An arginine on a helix of the target, a DUF2442 domain-containing protein from Accumulibacter sp., meets both chains of the antibody Fv examined here. All structures and binding outcomes are computed predictions, with no measured affinities behind them.

Target sequence: MDWEVLEARVLEHGRFHVKFADGLEGTVRFAPTAYRGVFAKLRDPEMFRQLYVNGYFVTWPGELDLAPDAMHHFIKESGEWLLQ

Starting Fv: VH: EVQLQESGPSLVKPSQTLSLTCSVTGDSFGPDDWSWIRKFPGNKLEYMGYITYPGDTEYHPSLKSRISITRDTSKNQHYLQLSSVTTEDTATYYCANDMGTYWGEGTLVTVSA VL: DIVLTQSPATLSVTPGDSVSLSCRASQSVDDNLHWYQQKSHESPRLLIKYATQSISGIPSRFSGSGSGTDFTLSINSVETEDFGMYFCQQMDDWPLTFGGGTKLEIK

Modelled complex:
Amino acid sequence: MDWEVLEARVLEHGRFHVKFADGLEGTVRFAPTAYRGVFAKLRDPEMFRQLYVNGYFVTWPGELDLAPDAMHHFIKESGEWLLQ
Amino acid sequence: EVQLQESGPSLVKPSQTLSLTCSVTGDSFGPDDWSWIRKFPGNKLEYMGYITYPGDTEYHPSLKSRISITRDTSKNQHYLQLSSVTTEDTATYYCANDMGTYWGEGTLVTVSA
Amino acid sequence: DIVLTQSPATLSVTPGDSVSLSCRASQSVDDNLHWYQQKSHESPRLLIKYATQSISGIPSRFSGSGSGTDFTLSINSVETEDFGMYFCQQMDDWPLTFGGGTKLEIK
Repeated sequence: MDWEVLEARVLEHGRFHVKFADGLEGTVRFAPTAYRGVFAKLRDPEMFRQLYVNGYFVTWPGELDLAPDAMHHFIKESGEWLLQ
Repeated sequence: EVQLQESGPSLVKPSQTLSLTCSVTGDSFGPDDWSWIRKFPGNKLEYMGYITYPGDTEYHPSLKSRISITRDTSKNQHYLQLSSVTTEDTATYYCANDMGTYWGEGTLVTVSA
Repeated sequence: DIVLTQSPATLSVTPGDSVSLSCRASQSVDDNLHWYQQKSHESPRLLIKYATQSISGIPSRFSGSGSGTDFTLSINSVETEDFGMYFCQQMDDWPLTFGGGTKLEIK
């Protein structure tokens, strides 16, 4: 699928780069308001740096998955997915 | 080995803007988020807000109309501006990193006519 | 805002006593609760993160327990350097908030 994630790399706390199977690349960025509920622990830089690609999507320990199709959509539209 | 130090005036008049600088020194690997916290007389702590490494901010709702947190990454400094101060803003002001593993020494700011 | 209620407000003990400090949240904060110590004329010092996790450099006599709304900081065999203020802080939802503190003092 177009939105299969191949690689993800932390740039800084709250921001990572992603590359998709179709060659699309871009960034995902967490606004401060995103660190709530299941994502509250990602306010911790040590937790944030533990992101990895699980099969075809980005996740963190504790099954904190990001939807690859939404990620692909926003990066295709503007180069960045800002999570709020 | 990371060290934070607050600097700025210790006395500010009502209606003026309180301006503080936090200087970060030592070996700092990777970006971090920087926070301002204040401690009122009577030991009440308030998390005022923070700035992320990319530059996004989040402010306590009660301060949102008069607070600004900014940074200069080339100087390893971040700044607090609190406008229209009153005597109720008298507090010890601390800078810290987001998770609170590093804190500055704190600076007492008194707002008095 | 999430309110953290700490009890007791003051705890008077003799060195060597073991004590427990309570922090209760007005809604669940899961394990996103942290404990700080602040001695006179010092900055706050992180003691416990995520309710139960130890911090490098903090004496093992400090431990944390609880989740959800009810949390405890335990100090096994209080030492003279432990007297001061203790604060809990939640990082589950904005604004981030602190408890009102417990003063640990010599009896």

Residues are numbered sequentially along each chain, not by an antibody scheme. The arginine, target R43, lies against CDR-H3 and CDR-L3. On one side, the heavy chain meets target E12, H13, R29 and P32; on the other, the light chain meets target K41, D44, E46 and M47. Each variant is made from and compared with the current lead, initially the starting Fv.

## Variant 1: CDR-H1 and CDR-H3

Put simply, heavy-chain D33Y + D98K is predicted to make the Fv stick far less tightly. In the lead, D33 hydrogen-bonds to target H13 and D98 rests against target R43. The variant cannot be placed reliably, so its contacts are unknown, but tyrosine may crowd the histidine and lysine may repel the arginine.

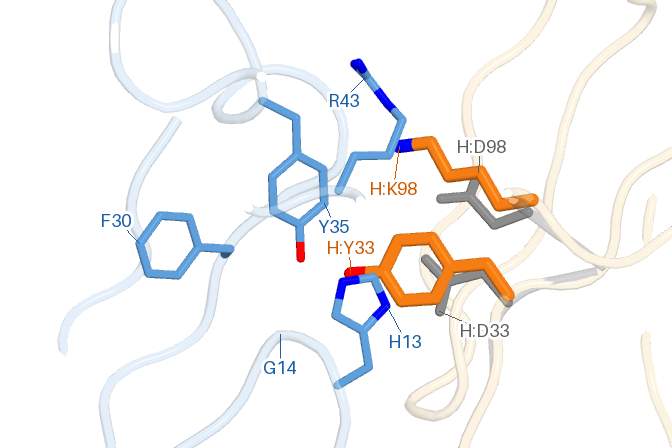
Heavy-chain D33Y + D98K is overlaid on the lead's pose near target H13 and R43, with old side chains gray, new ones orange and target residues blue. These views use one predicted model apiece and draw its polar contacts as dashes; some don't hold up in repeat predictions, and the text doesn't count them.

## Variant 2: two salt bridges

Applied to the current lead, heavy-chain D56Y + light-chain D31E strongly disfavors predicted binding. These aspartates pair with target R29 and K41, respectively. No dependable complex emerges; tyrosine removes the first charge, and the longer glutamate may misplace the second.

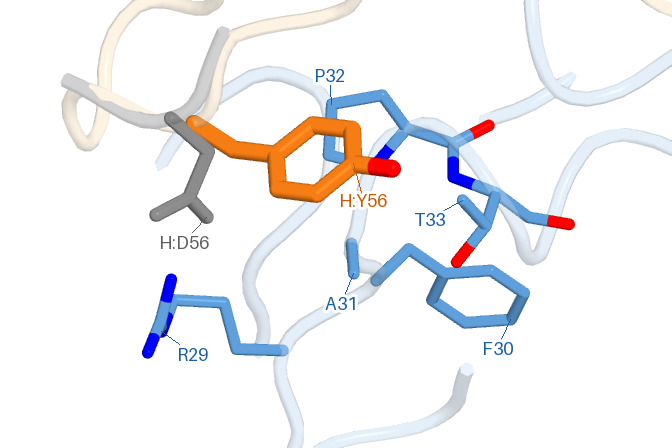
Heavy-chain D56Y is overlaid on the lead's pose near target R29 and P32.

## Variant 3: neighbors in CDR-L1

Here light-chain D31Y + N32R sharply lowers computed binding. The original residues hold target K41 through a salt bridge and a hydrogen bond. The new arrangement is uncertain, but removing an acid and adding a positive charge plausibly makes this loop a poor partner for lysine.

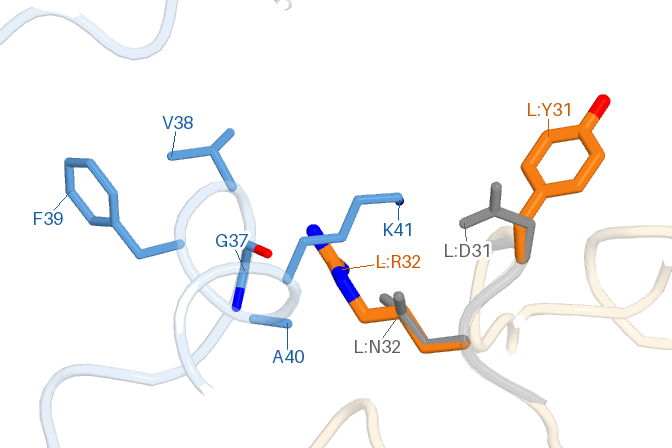
Light-chain D31Y + N32R is overlaid on the lead's pose near target A40 and K41.

## Variant 4: two tyrosines

What heavy-chain M99Y + light-chain N32Y does to predicted binding is weaken it. M99 in CDR-H3 originally touches target D44, while N32 hydrogen-bonds to target K41. The rings may be too bulky, although no trustworthy structure is available to show this.

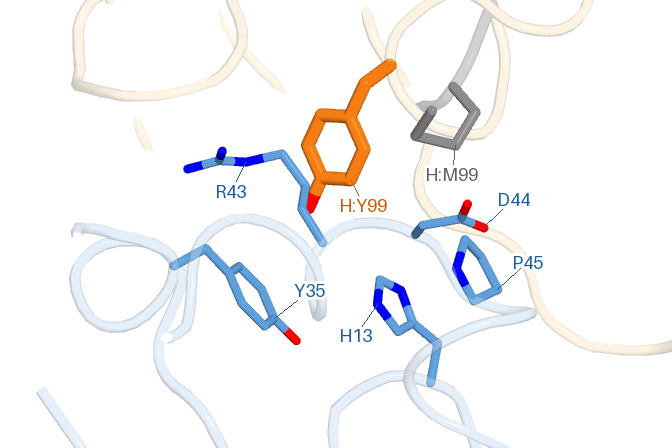
Heavy-chain M99Y is overlaid on the lead's pose near target D44 and P45.

## Variant 5: neutral replacements for acids

Put simply, heavy-chain D33S + light-chain D31N is expected to loosen binding greatly. The new contacts are unresolved. Serine may fall short of target H13, and asparagine, though shaped like aspartate, cannot form the salt bridge with target K41. Polarity alone seems insufficient at one or both positions.

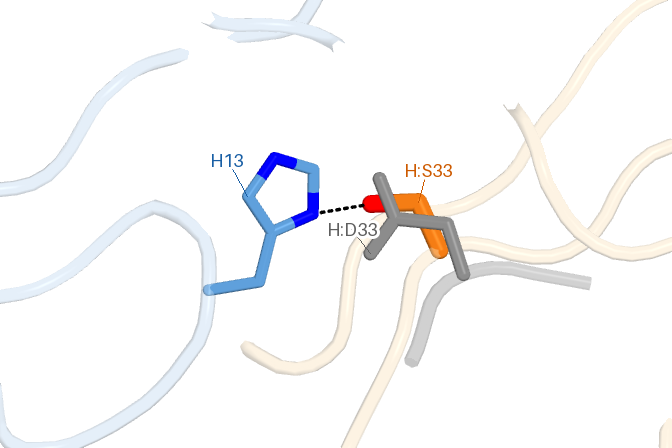
Heavy-chain D33S is shown with target H13.

## Variant 6: CDR-H1 and CDR-L3

Applied to the current lead, heavy-chain P31Y + light-chain L96W heavily disfavors modelled binding. P31 originally lies against target E12 and L96 against target R43. Large aromatics may overfill these spaces, but the variant's placement is too uncertain to tell.

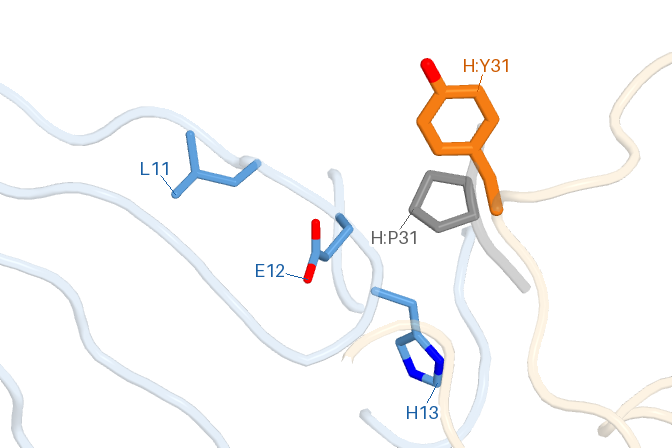
Heavy-chain P31Y is overlaid on the lead's pose near target L11, E12 and H13.

## Variant 7: around the arginine

Here heavy-chain D98E + light-chain L96F lowers predicted binding. Both original residues touch target R43, and each replacement keeps the chemical class while adding size. No reliable geometry results, but the decline suggests limited room around the arginine.

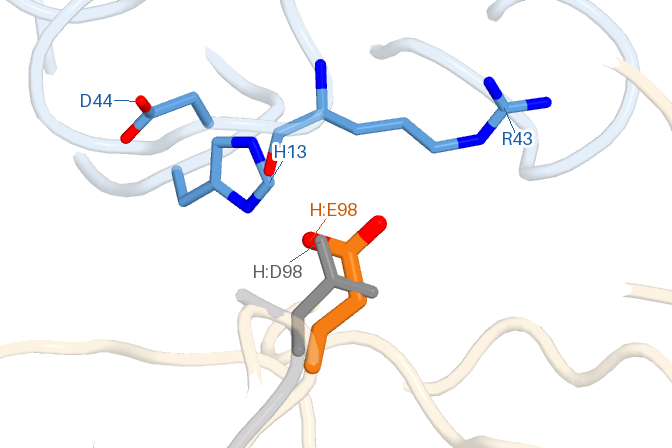
Heavy-chain D98E is shown with target H13, R43 and D44.

## Variant 8: two light-chain aspartates

What light-chain D30S + D92Y does to computed binding is leave it about as is. Position 30 has no lasting target contact in either form. In CDR-L3, D92 only grazes target G37 and A40, whereas Y92 rests on G37 and forms a backbone-to-backbone hydrogen bond with it.

Losses elsewhere may offset this: heavy-chain P54 leaves target E12, and light-chain N32 and L96 lose their contacts with target K41 and R43, respectively. The starting Fv remains the lead.

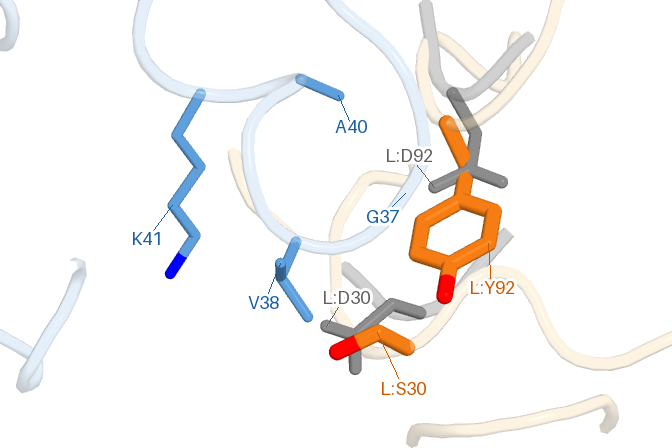
Light-chain D30S + D92Y is shown with target G37, A40 and K41.

## Variant 9: hydrophobic residues in CDR-L3

Put simply, light-chain M91F + W94I is predicted to make the Fv stick far more tightly. Position 91 trades its packing and backbone hydrogen bond with target R43 for contact with target A40, whose methyl group suits a nonpolar ring. Where W94 only brushes target R36, the smaller, branched I94 settles against both T33 and R36.

Target R43 gains a salt bridge with heavy-chain D98, a hydrogen bond with heavy-chain Y47 and packing from heavy-chain Y50. Meanwhile, heavy-chain P31 and P54 leave target E12, and light-chain K49 loses its salt bridge with target E46. The interface appears to reseat, though neither change can be credited alone. Both are carried forward.

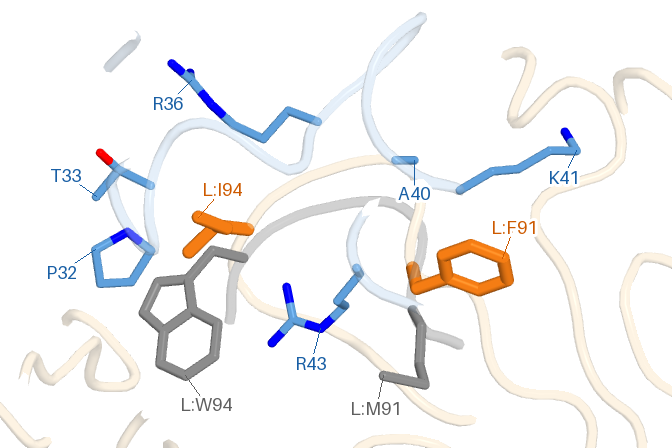
Light-chain M91F + W94I is shown with target T33, R36, A40 and R43.

## Variant 10: a charge reversal and a longer acid

Applied to the current lead, heavy-chain D33R + light-chain D92E strongly disfavors predicted binding. In this lead, D33 hydrogen-bonds to target H13, and the D92 backbone bonds to that of target G37. The variant's contacts cannot be assigned, but a long, positive arginine probably substitutes poorly for the short acid beside the histidine.

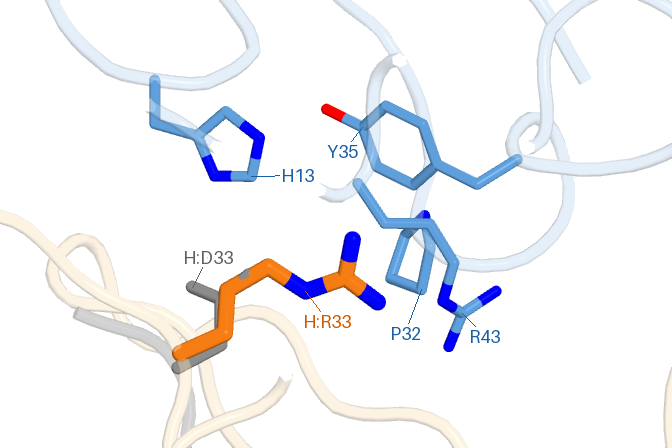
Heavy-chain D33R is shown with target H13, Y35 and R43.

## Variant 11: the heavy-chain periphery

Here heavy-chain D32E + T57A raises computed binding. Position 32 in CDR-H1 has no persistent target contact before or after, and position 57 in CDR-H2 only skims target P32 in both forms. Heavy-chain M99 gains contact with target P45, but the changed residues' own contacts do not explain the improvement. This variant becomes the lead.

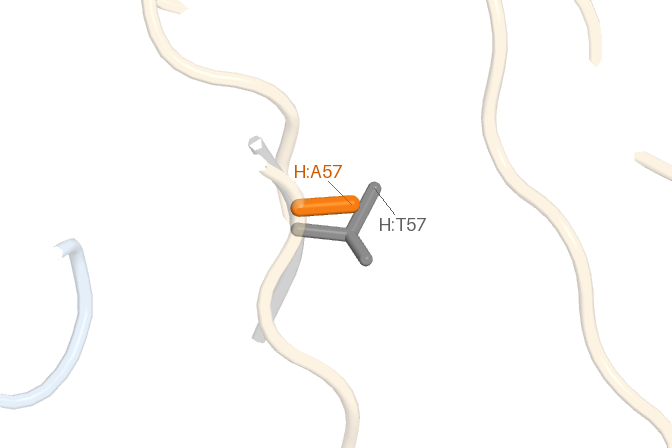
Heavy-chain T57A is shown with no target residue near enough to draw.

## Variant 12: adjacent acids in CDR-L3

What light-chain D92S + D93A does to modelled binding is weaken it. S92 keeps the backbone hydrogen bond with target G37, but A93 loses the aspartate's faint contact with target R36, and light-chain I94 also leaves that arginine. Negative charge in this loop may help keep R36 in place.

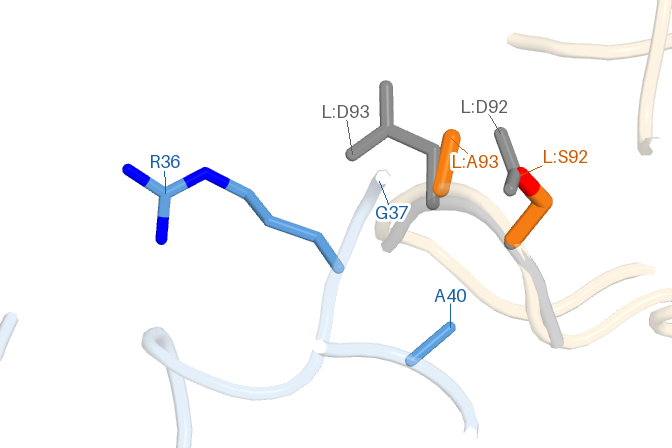
Light-chain D92S + D93A is shown with target R36, G37 and A40.

## Variant 13: two hydrogen-bonding positions

Put simply, heavy-chain D33G + light-chain N32F is expected to make the Fv hold much less tightly. In the lead, D33 bonds to target H13, while N32 touches target A40 and bonds to K41. The new binding mode is unclear, but neither glycine nor phenylalanine offers a side-chain hydrogen bond.

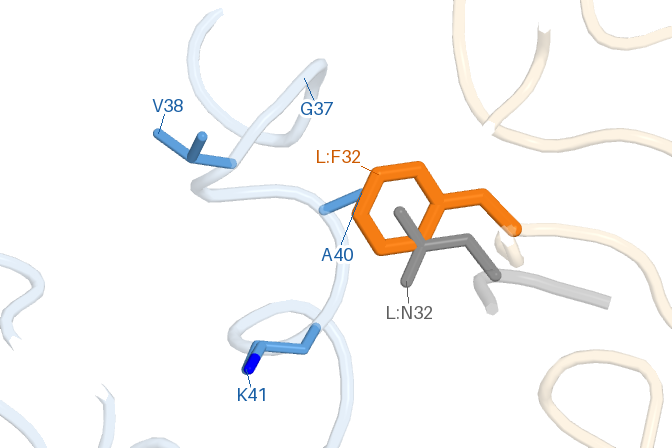
Light-chain N32F is shown with target A40 and K41.

## Variant 14: two glutamates

Applied to the current lead, heavy-chain P31E + D56E favors predicted binding. P31 has no stable target contact in this lead, whereas E31 lies against target E12 and hydrogen-bonds to the backbone of H13. E56 retains the aspartate's salt bridge with target R29 and its contact with P32. Heavy-chain M99 loses contact with target P45.

The added hydrogen bond is a plausible source of the gain, although neither change is tested alone. Both are carried forward.

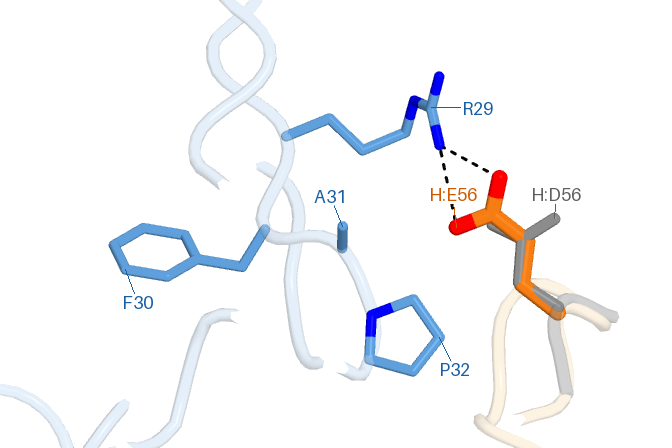
Heavy-chain D56E is shown with target R29 and P32.

## Variant 15: CDR-H3 and CDR-L3

Here heavy-chain M99Y + light-chain F91E greatly lowers computed binding. The lead sets M99 against target D44 and F91 against target A40; the variant has no well-defined placement. Burying a charge beside alanine may be costly, and the tyrosine, also present in variant 4, may contribute.

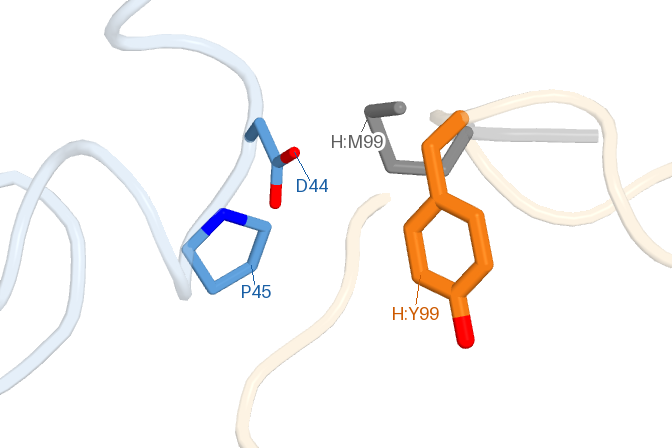
Heavy-chain M99Y is shown with target D44 and P45.

## Variant 16: two smaller side chains

What heavy-chain Y53H + light-chain I94V does to predicted binding is leave it essentially unchanged. H53 in CDR-H2 keeps the tyrosine's contact with target E12 and adds a hydrogen bond to it. V94, one carbon smaller than isoleucine, still touches target R36 but no longer T33. The effects may cancel or both be small, and neither change is kept.

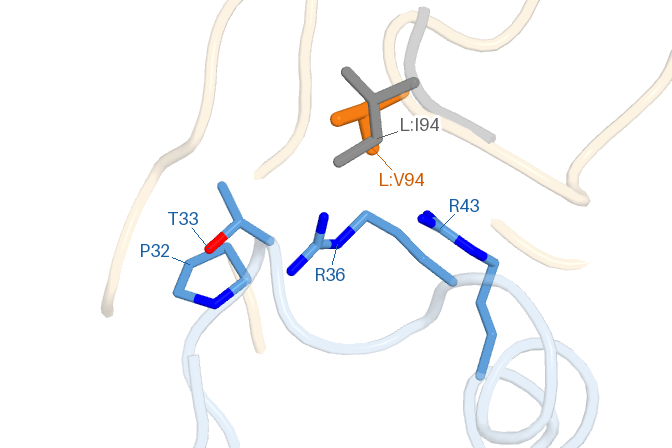
Light-chain I94V is shown with target T33 and R36.

## Variant 17: heavy-chain charges

Put simply, heavy-chain E56Q + M99R is predicted to make the Fv stick far less tightly. Q56 still touches target P32, but the salt bridge with R29 becomes a hydrogen bond. R99 keeps contact with target D44, reaches P45 and forms a salt bridge with E46. Heavy-chain Y47 and Y50 also pick up contacts with target R43, as does light-chain N32 with target A40.

These contacts do not readily explain so large a decline. The lost charge pair, or the cost of stripping water from the new arginine, may outweigh the additions.

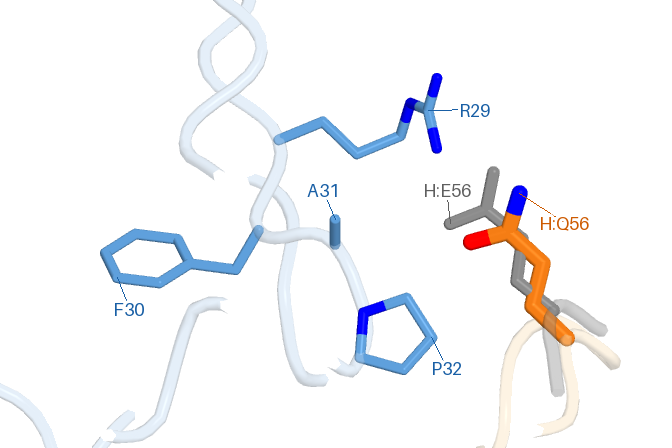
Heavy-chain E56Q is shown with target R29 and P32.

## Variant 18: CDR-H2 and CDR-L3

Applied to the current lead, heavy-chain A57L + light-chain F91D strongly disfavors modelled binding. A57 originally just reaches target P32, and F91 covers target A40. The new contacts are undetermined. As in variant 15, an acid at position 91 may suit alanine poorly, though leucine could also crowd CDR-H2.

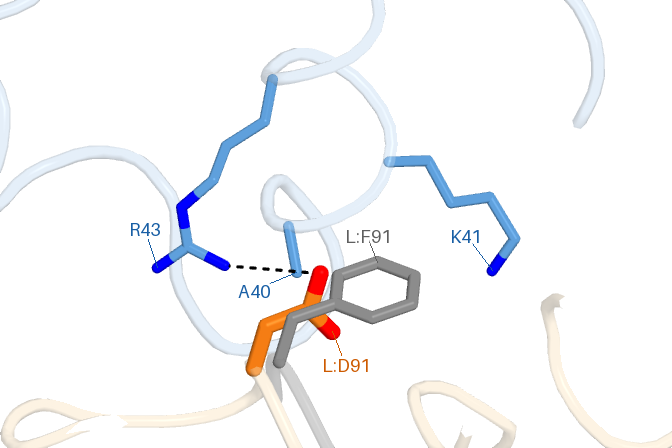
Light-chain F91D is shown with target A40, K41 and R43.

## The resulting design

The best design overall is variant 14, which combines heavy-chain P31E + D32E + D56E + T57A with light-chain M91F + W94I. Its predicted binding is far better than that of the starting Fv, and its interface is modelled with confidence.

Final Fv: VH: EVQLQESGPSLVKPSQTLSLTCSVTGDSFGEEDWSWIRKFPGNKLEYMGYITYPGEAEYHPSLKSRISITRDTSKNQHYLQLSSVTTEDTATYYCANDMGTYWGEGTLVTVSA VL: DIVLTQSPATLSVTPGDSVSLSCRASQSVDDNLHWYQQKSHESPRLLIKYATQSISGIPSRFSGSGSGTDFTLSINSVETEDFGMYFCQQFDDIPLTFGGGTKLEIK

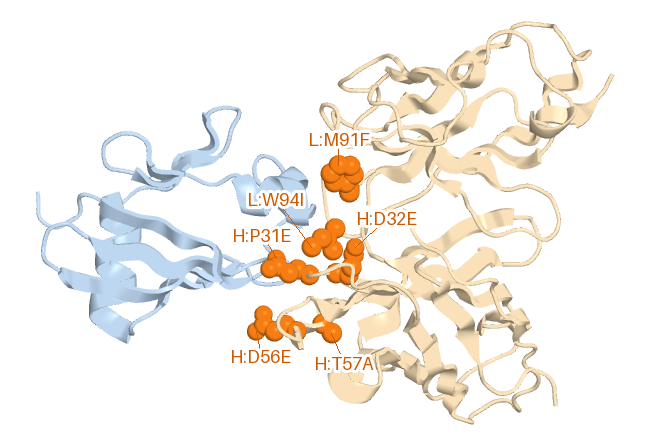
The whole final complex is shown with the target pale blue, the Fv pale orange and side chains that differ from the start as orange spheres.

The predictions favor acids opposite the target's basic residues: heavy-chain D98 at R43, heavy-chain E56 at R29 and light-chain D31 at K41. They also favor hydrogen-bonding side chains, with heavy-chain E31 and D33 at target H13, light-chain N32 at target K41 and light-chain Y50 at target D44.

For packing, they favor light-chain phenylalanine 91 over target A40, a compact branched residue at light-chain 94 beside target R36, and light-chain leucine 96 against target R43. Heavy-chain Y50 covers target P32, heavy-chain M99 meets target D44, and tyrosine or histidine appears acceptable at heavy-chain 53 beside target E12. Light-chain 92 bonds to target G37 through its backbone and keeps that bond with several side chains.

Because every change is paired with another, the cautions remain inferences. The predictions argue against replacing heavy-chain D33, neutralizing the salt-bridging acids, placing an acid at light-chain 91, or enlarging heavy-chain 98 and 99 or light-chain 32 and 96.